User: The target is a putative methyltransferase from Actinomycetes: MPIRMNVSVRPDRPRTPRPGAGLLPTGRQAGRLDRMTTGTDWRAWHEPYADEDSPLSRRLRLVCGAITSWLDERPGEPLRVVSSCAGQGHDLVGALAGRADAARVSATLLEYDPGNVTAARAAAARAGLANVAVRRADAGRLSSYAQAVPADLVLMAGVFGNVDDHDVRRTVAALPQLCAAGATVIWTRTRRAPDLTPALRGWLRDSGFAERAFHAPDGVLFSVGVHRFTGTPRPLAASGTLFTFVR

The starting nanobody, numbered sequentially, is: QVQLVESGGGSVQAGGSLRLSCAASGSTISTYNMAWFRQAPGKGREGVAVIWVFTFYGDAVKGRFTISQDNAKNTLYLQMNSLKPEDTAMYYCAATKEKIQFGKIYRPSVYDYWGQGTQVTVSS

Backbone model:
């Protein structure tokens, strides 16, 4: 169980816990595991997610809450979800677990790390989520989204804090290729200086997204955004790059 | 309604091991989120380990304790290795079907069903 990086990893930083670092890929990183100095082995990766006050658990609760609200606003509909850099699937699997209506969600979780893929598949199976598939793929390539889009929900948690600013802008500009009409995008990004989130929110607006929420709590560096696509979906290109994770 | 009965507690020297069991009846434990809690004298109940769709361990026990379940036997286990005097406590099995939130999984109020507890005593 690796992980690190993309999962959480790297967040922006992280290795050892950083406030709001987006260390985990989601990986949506946001809380369920260990403290910085007491062990960062893979068995302990979940400790920040269990710690009520950790930035990672707070971020993950916000992401899960946004997914839950999104589902509750669309009762009875069959819905398609794609998760970019899904990590172990904490956000989507955590939000769907125990829901009587979970079967109406068909989801593709894109994750590159084989240990994270194995863990995400195990979590989905444990939750009884037969319509959640984990695909080992590079979420930074457009071709990896074949047959997973257009999606009604696009999860971009733990992505924007792990790529350079050019790739953030490029990914935002390409989101219409992933979205169905009226889709929602949930994303996370660290606000570590220099804070890109004002520019990122502007790029989303310019790409046809209306902001429904932007959570930037005091005392932490993470942010969580919820945007609705009001533009026109574009066909998924057969090839091309969205982003490459920085080292 | 699920009923939970813990067993396997006892006295052990520091560095030793114990395995706690929580036998469930009245419902199948695979449909619940299961946890172990402990309570030392004069303290509140503390989360030890949780098995949900994801597995968690409290800071004080990670690397030493392992939670597991055997659905065929309808039983939850806690394997406790490298025991320390600080692990002395009454250990409780707990269960819920309610939605679990990250960061709140160790709140006792999340869990609806509890066993009577089994005492673990670790001597120096």
């Amino acid at each position: 169980m690796p992980i690190r990086m993309n999962v959480s990893v790297r967040p922006d930083r992280p290795r050892t816990p950083r406030p709001g670092a987006g260390l985990l890929p989601t990986g949506r990183q946001a809380g369920r595991l260990d403290r910085m100095t007491t062990g960062t082995d893979w068995r302990a990766w979940h400790e920040p997610y269990a710690d009520e006050d950790s930035p990672l658990s707070r971020r993950l609760r916000l992401v899960c809450g946004a997914i839950t609200s999104w589902l509750d606003e669309r009762p009875g509909e069959p819905l398609r979800v794609v998760s970019s850099c899904a990590g172990q699937g904490h956000d989507l699997v955590g939000a769907l677990a125990g829901r009587a209506d979970a079967a109406r969600v068909s989801a593709t979780l894109l994750e590159y790390d084989p240990g994270n893929v194995t863990a995400a598949r195990a979590a989905a199976a444990r939750a009884g989520l037969a319509n959640v598939a984990v695909r080992r793929a590079d979420a930074g390539r457009l071709s990896s989204y074949a047959q997973a889009v257009p999606a009604d929900l696009v999860l971009m948690a733990g992505v924007f804090g792990n790529v350079d600013d050019h790739d953030v802008r490029r990914t935002v500009a390409a989101l219409p290729q992933l979205c169905a009409a009226g889709a929602t995008v949930i994303w996370t990004r660290t606000r570590r200086a220099p804070d890109l989130t004002p520019a990122l929110r502007g790029w989303l607006r310019d790409s046809g997204f209306a902001e429904r929420a932007f959570h930037a709590p005091d005392g932490v560096l993470f942010s969580v955004g919820v945007h609705r696509f009001t533009g026109t979906p574009r066909p998924l290109a057969a090839s091309g790059t969205l982003f490459t994770f920085v080292r | 309604q699920v009923q939970l009965v813990e067993s396997g507690g006892g006295s052990v020297q520091a560095g030793g091991s114990l395995r706690l069991s929580c036998a469930a009846s009245g419902s199948t434990i695979s449909t619940y989120n299961m946890a172990w809690f402990r309570q030392a004298p004069g303290k509140g109940r503390e989360g030890v380990a949780v098995i949900w769709v994801f597995t968690f361990y409290g800071d004080a026990v990670k690397g030493r304790f392992t939670i597991s379940q055997d659905n065929a036997k309808n039983t939850l286990y806690l394997q406790m290795n490298s025991l320390k005097p600080e692990d002395t406590a009454m250990y409780y099995c707990a269960a819920t079907k309610e939605k679990i939130q990250f960061g709140k999984i160790y709140r006792p109020s999340v869990y609806d069903y509890w066993g009577q507890g089994t005492q673990v005593t670790v001597s120096s």

Model: All structures and binding effects here are computed, not measured.

User: What would you expect F54L to do to binding strength?

Model: Probably weaken it greatly, so the starting design remains the template. Its F54, in CDR2, rests against target H90, V93 and A123, while the mutant has no reliable pose. Leucine may be too small to replace the flat ring on this helical patch.

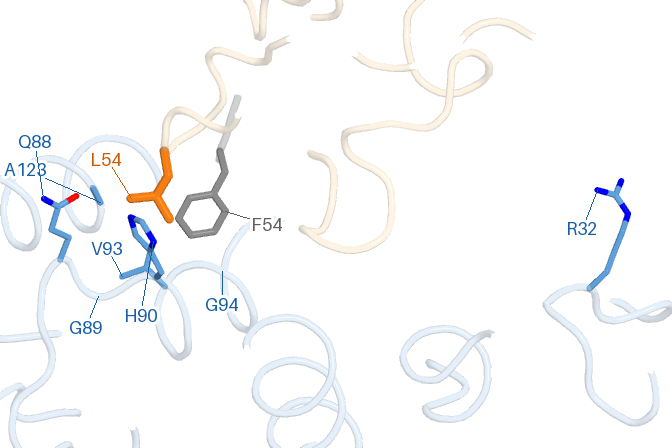
F54L near target H90, V93 and A123, with the old side chain gray, the new one orange and target residues blue. Throughout, dashed lines are the polar contacts of just the one model drawn; the text goes by what most predictions agree on, which may be fewer bonds.

User: After F56Y, K99F and I105R together, how well does the nanobody bind?

Model: Probably far less well. In the template, CDR2's F56 lies against target Y49 and A50, while in CDR3, I105 meets A50 and K99 grazes T68 and A95. The mutant cannot be placed confidently, and no single edit can be blamed.

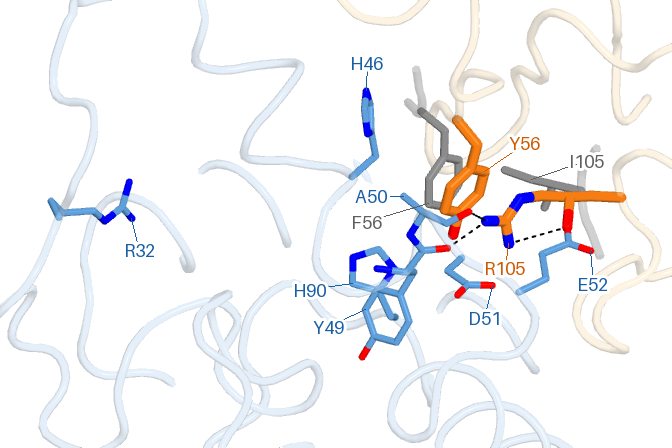
F56Y and I105R near target Y49, A50 and E52.

User: Where does F102Y land relative to the template?

Model: Above it in predicted binding, so it becomes the template. CDR3's F102 sits among target Y49, L60, C64, H90 and G94, with a backbone hydrogen bond to R61. Tyrosine keeps all but the G94 contact and adds hydrogen bonds to H90's side chain and backbone, suggesting that its hydroxyl suits this largely nonpolar pocket's polar edge. The pose shifts, bringing binder F54 against target Q88.

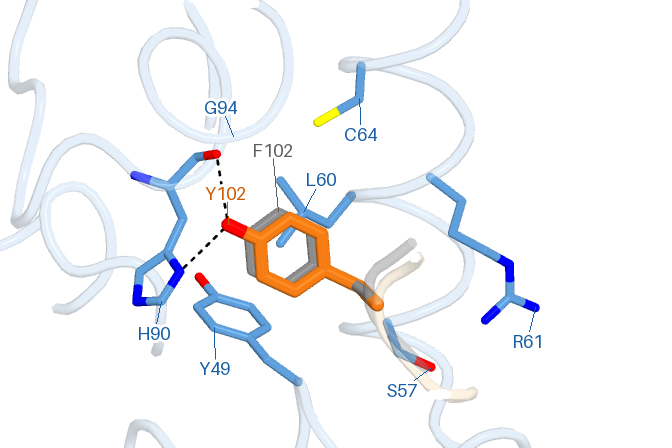
F102Y among target Y49, L60, C64 and H90.

User: What should T55D with Y106F do to binding?

Model: Probably strengthen it, and both edits join the template. CDR2's T55 has no stable partner, whereas aspartate forms a salt bridge with target R126. In CDR3, either ring at 106 meets target A50, though binder I105 loses that contact as the pose shifts. The charge pair is a plausible cause, but neither edit is tested alone.

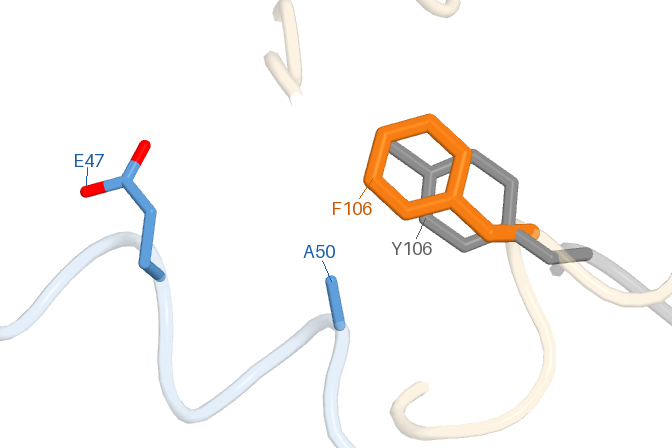
Y106F near target E47 and A50.

User: How well does it bind after F54N and Y102V?

Model: Probably much more weakly, so the template stands. Both rings flanking target H90 give way to smaller side chains, and no dependable pose emerges. Asparagine presumably covers V93 and A123 poorly, and valine cannot supply tyrosine's hydroxyl, but their effects are inseparable here.

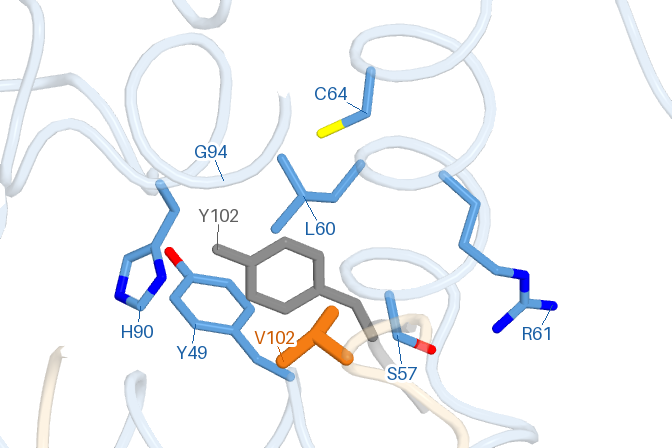
Y102V overlaid on the earlier pose, near target L60, C64 and H90.

User: Where does the mutant with I51P and G103N fall?

Model: Far below the template in predicted binding, with no trustworthy pose. CDR2's I51 only brushes target R126, but CDR3's G103 bonds backbone to backbone with target Y49 and E52. Proline might distort the first loop, or asparagine might crowd that close approach.

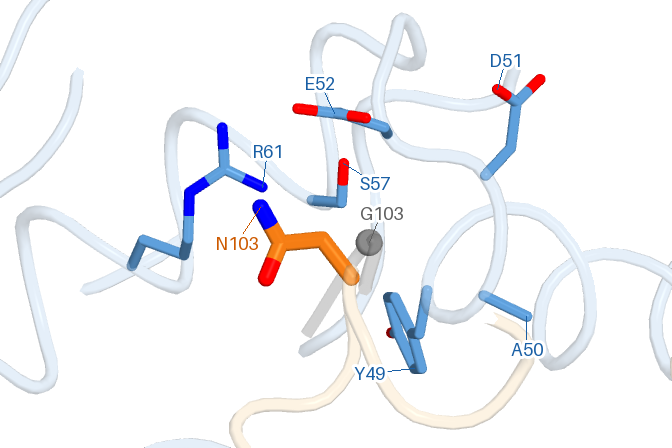
G103N overlaid on the earlier pose, near target Y49 and E52.

User: What effect, if any, do you expect from Q101E?

Model: Probably none, and it is not kept. The pose shifts, but glutamine and glutamate at this CDR3 position both just skim target R61. Despite the opposite charges, no salt bridge appears.

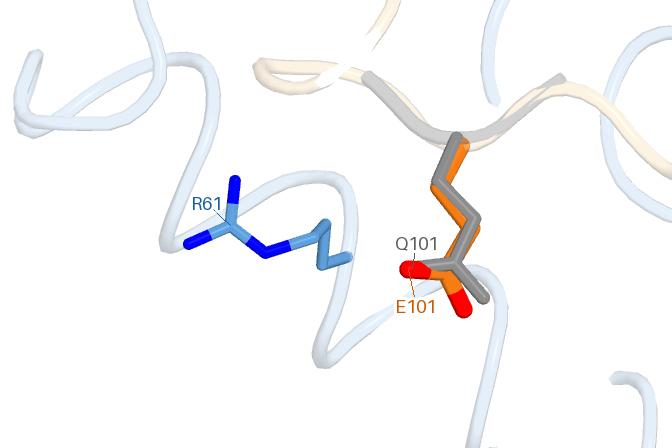
Q101E beside target R61.

User: After Y102L and G103F, how well does it bind?

Model: Probably far worse than the template, and its placement is uncertain. Leucine lacks the ring and hydroxyl that engage target H90, while phenylalanine adds bulk where glycine nestles against the target's backbone. Either could be responsible.

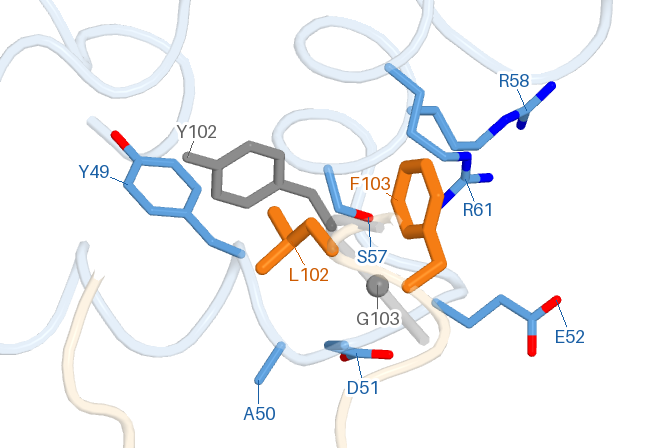
Y102L and G103F overlaid on the earlier pose, near target Y49, E52 and R61.

User: Where does the combination of E98G, K99R and Q101E land?

Model: Above the template by prediction, so all three CDR3 edits carry forward. Position 98 has no lasting contact either way, and 101 still skims target R61. K99, which by now hydrogen-bonds to the target backbone at G94, A95 and A97, becomes an arginine that merely grazes T68. These contacts do not explain the gain, though Q101E alone changes little.

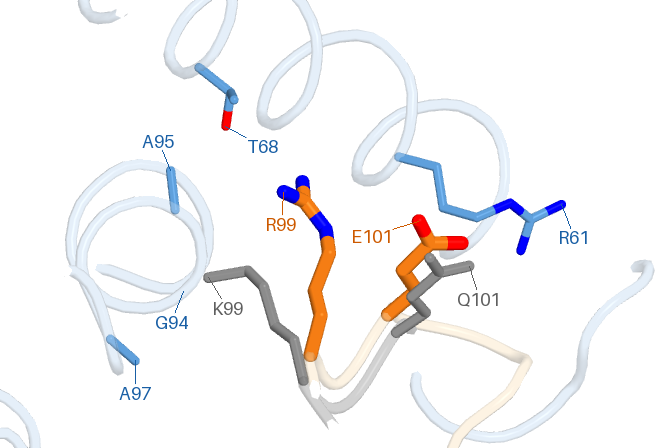
K99R and Q101E near target R61, T68 and G94.

User: What would N33D with S109E do to binding strength?

Model: Probably reduce it sharply, so both are dropped. Neither position 33 in CDR1 nor 109 in CDR3 holds a target contact, before or after. Binder Y102 trades target S57 for G94, and binder K104 stops leaning on R61. The added negative charges may unsettle CDR3, but the cause is unclear.

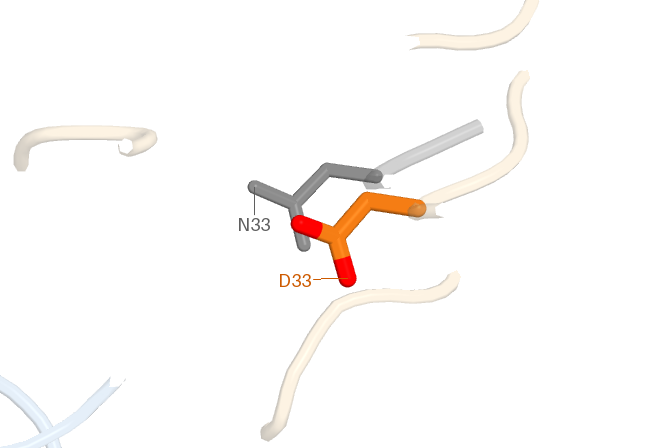
N33D, with no target residue close enough to draw.

User: How well does the nanobody bind after F56L?

Model: Probably far less well than the template. F56 lies against target Y49, whereas leucine finds no steady partner and the nanobody adopts a different pose. The contact between aromatic rings may help set its orientation.

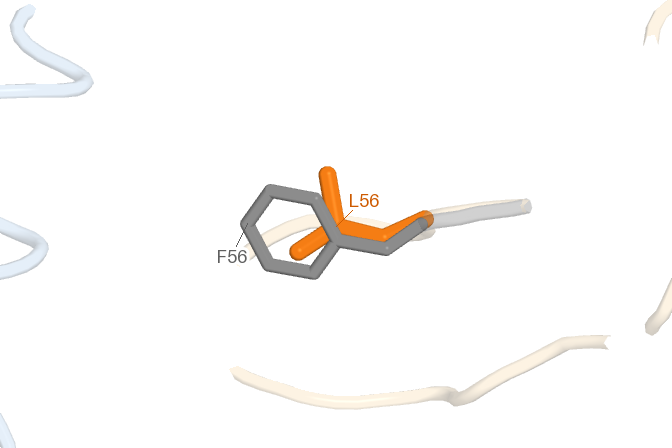
F56L, with the old binder overlaid on the new pose and no target residue close enough to draw.

User: Where does W52Y stand relative to the template?

Model: Far below it in predicted binding. CDR2's W52 covers target G94 and A97. Tyrosine keeps the backbone hydrogen bond to R126 but loses both contacts, suggesting that these small residues need tryptophan's broader face. As the pose shifts, binder V53 leaves A97, and framework K62 loses its salt bridge with target E47.

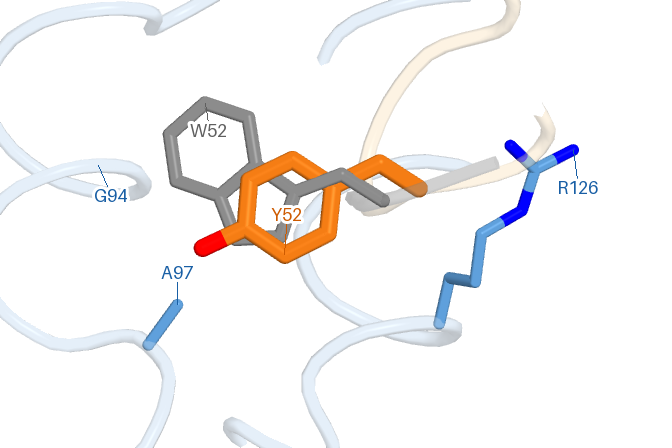
W52Y near target G94, A97 and R126.

User: What do you expect from Y32F, D55P and K104R together?

Model: Probably weaker binding, so the template is unchanged. CDR1's position 32 has no regular contact either way. In CDR3, arginine at 104 gains a salt bridge with target E52 but, like lysine, sits near the positive R61. Proline at 55 removes the salt bridge with target R126, a loss that may outweigh the gain, though the edits are not separated.

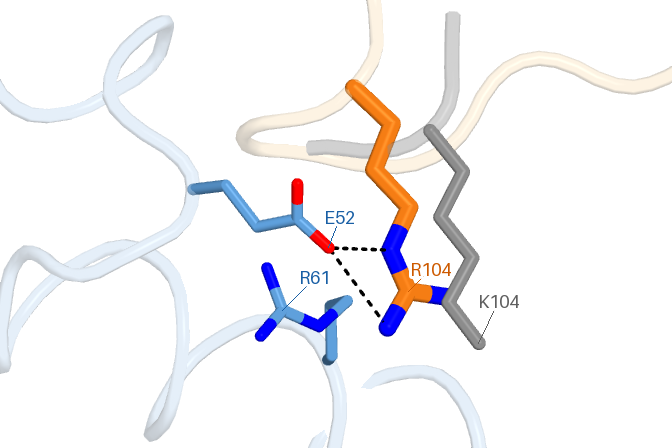
K104R beside target E52 and R61.

User: After V53Y and Y102F, how well does it bind?

Model: Probably much less well than the template. CDR2's V53 fits against target V93, A97 and A127. Tyrosine there leaves the two alanines and hydrogen-bonds to H90, while phenylalanine at 102 loses its hold on H90, Y49 and R61. The pose shifts, and binder G103 loses its bond to target E52. Reversing the favorable F102Y likely contributes, and extra bulk at 53 may too.

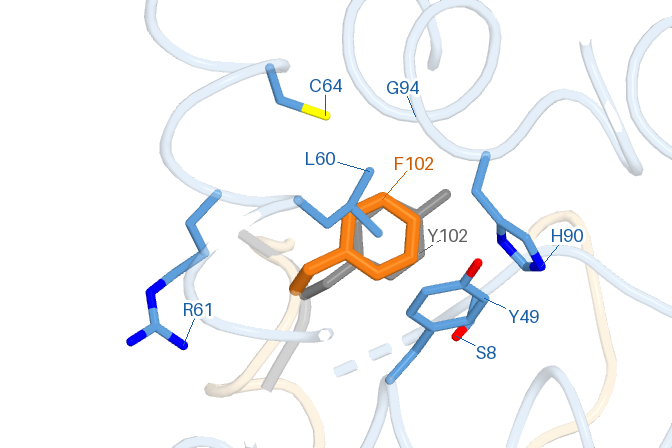
Y102F near target Y49, L60, C64 and H90.

User: Which design comes out best, and what does this target want?

Model: The best carries T55D, E98G, K99R, Q101E, F102Y and Y106F, with a confidently modelled interface and far better predicted binding than the start: QVQLVESGGGSVQAGGSLRLSCAASGSTISTYNMAWFRQAPGKGREGVAVIWVFDFYGDAVKGRFTISQDNAKNTLYLQMNSLKPEDTAMYYCAATKGRIEYGKIFRPSVYDYWGQGTQVTVSS

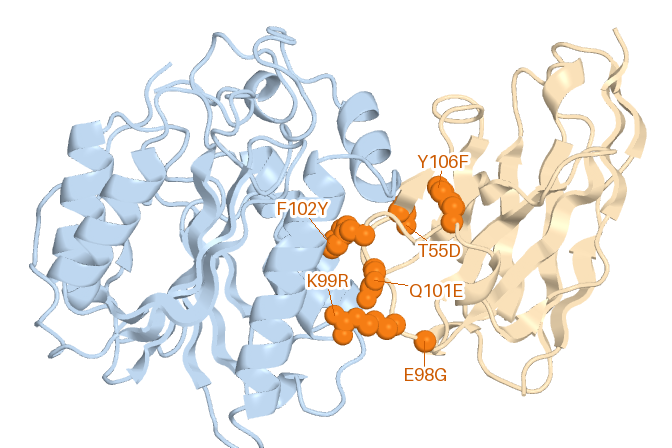
The final complex, with the target pale blue, the binder pale orange and side chains that differ from the start as orange spheres.

The predictions favor aromatic side chains against the target's helices: tryptophan at binder position 52 over G94 and A97, phenylalanine at 54 against H90 and V93, phenylalanine at 56 against Y49, and tyrosine at 102, hydrogen-bonded to H90.

Less directly, they support a compact valine at 53, glycine at 103 for backbone pairing, and aspartate at 55 facing target R126. Binder K62 and R107 add salt bridges to target E47 and E52, though neither is edited.

They argue against shrinking the rings at 52, 54 and 56 or removing the hydroxyl at 102. Judging from combined edits only, they also discourage bulk at 53 or 103, proline at 51 or 55, and acidic residues at both 33 and 109.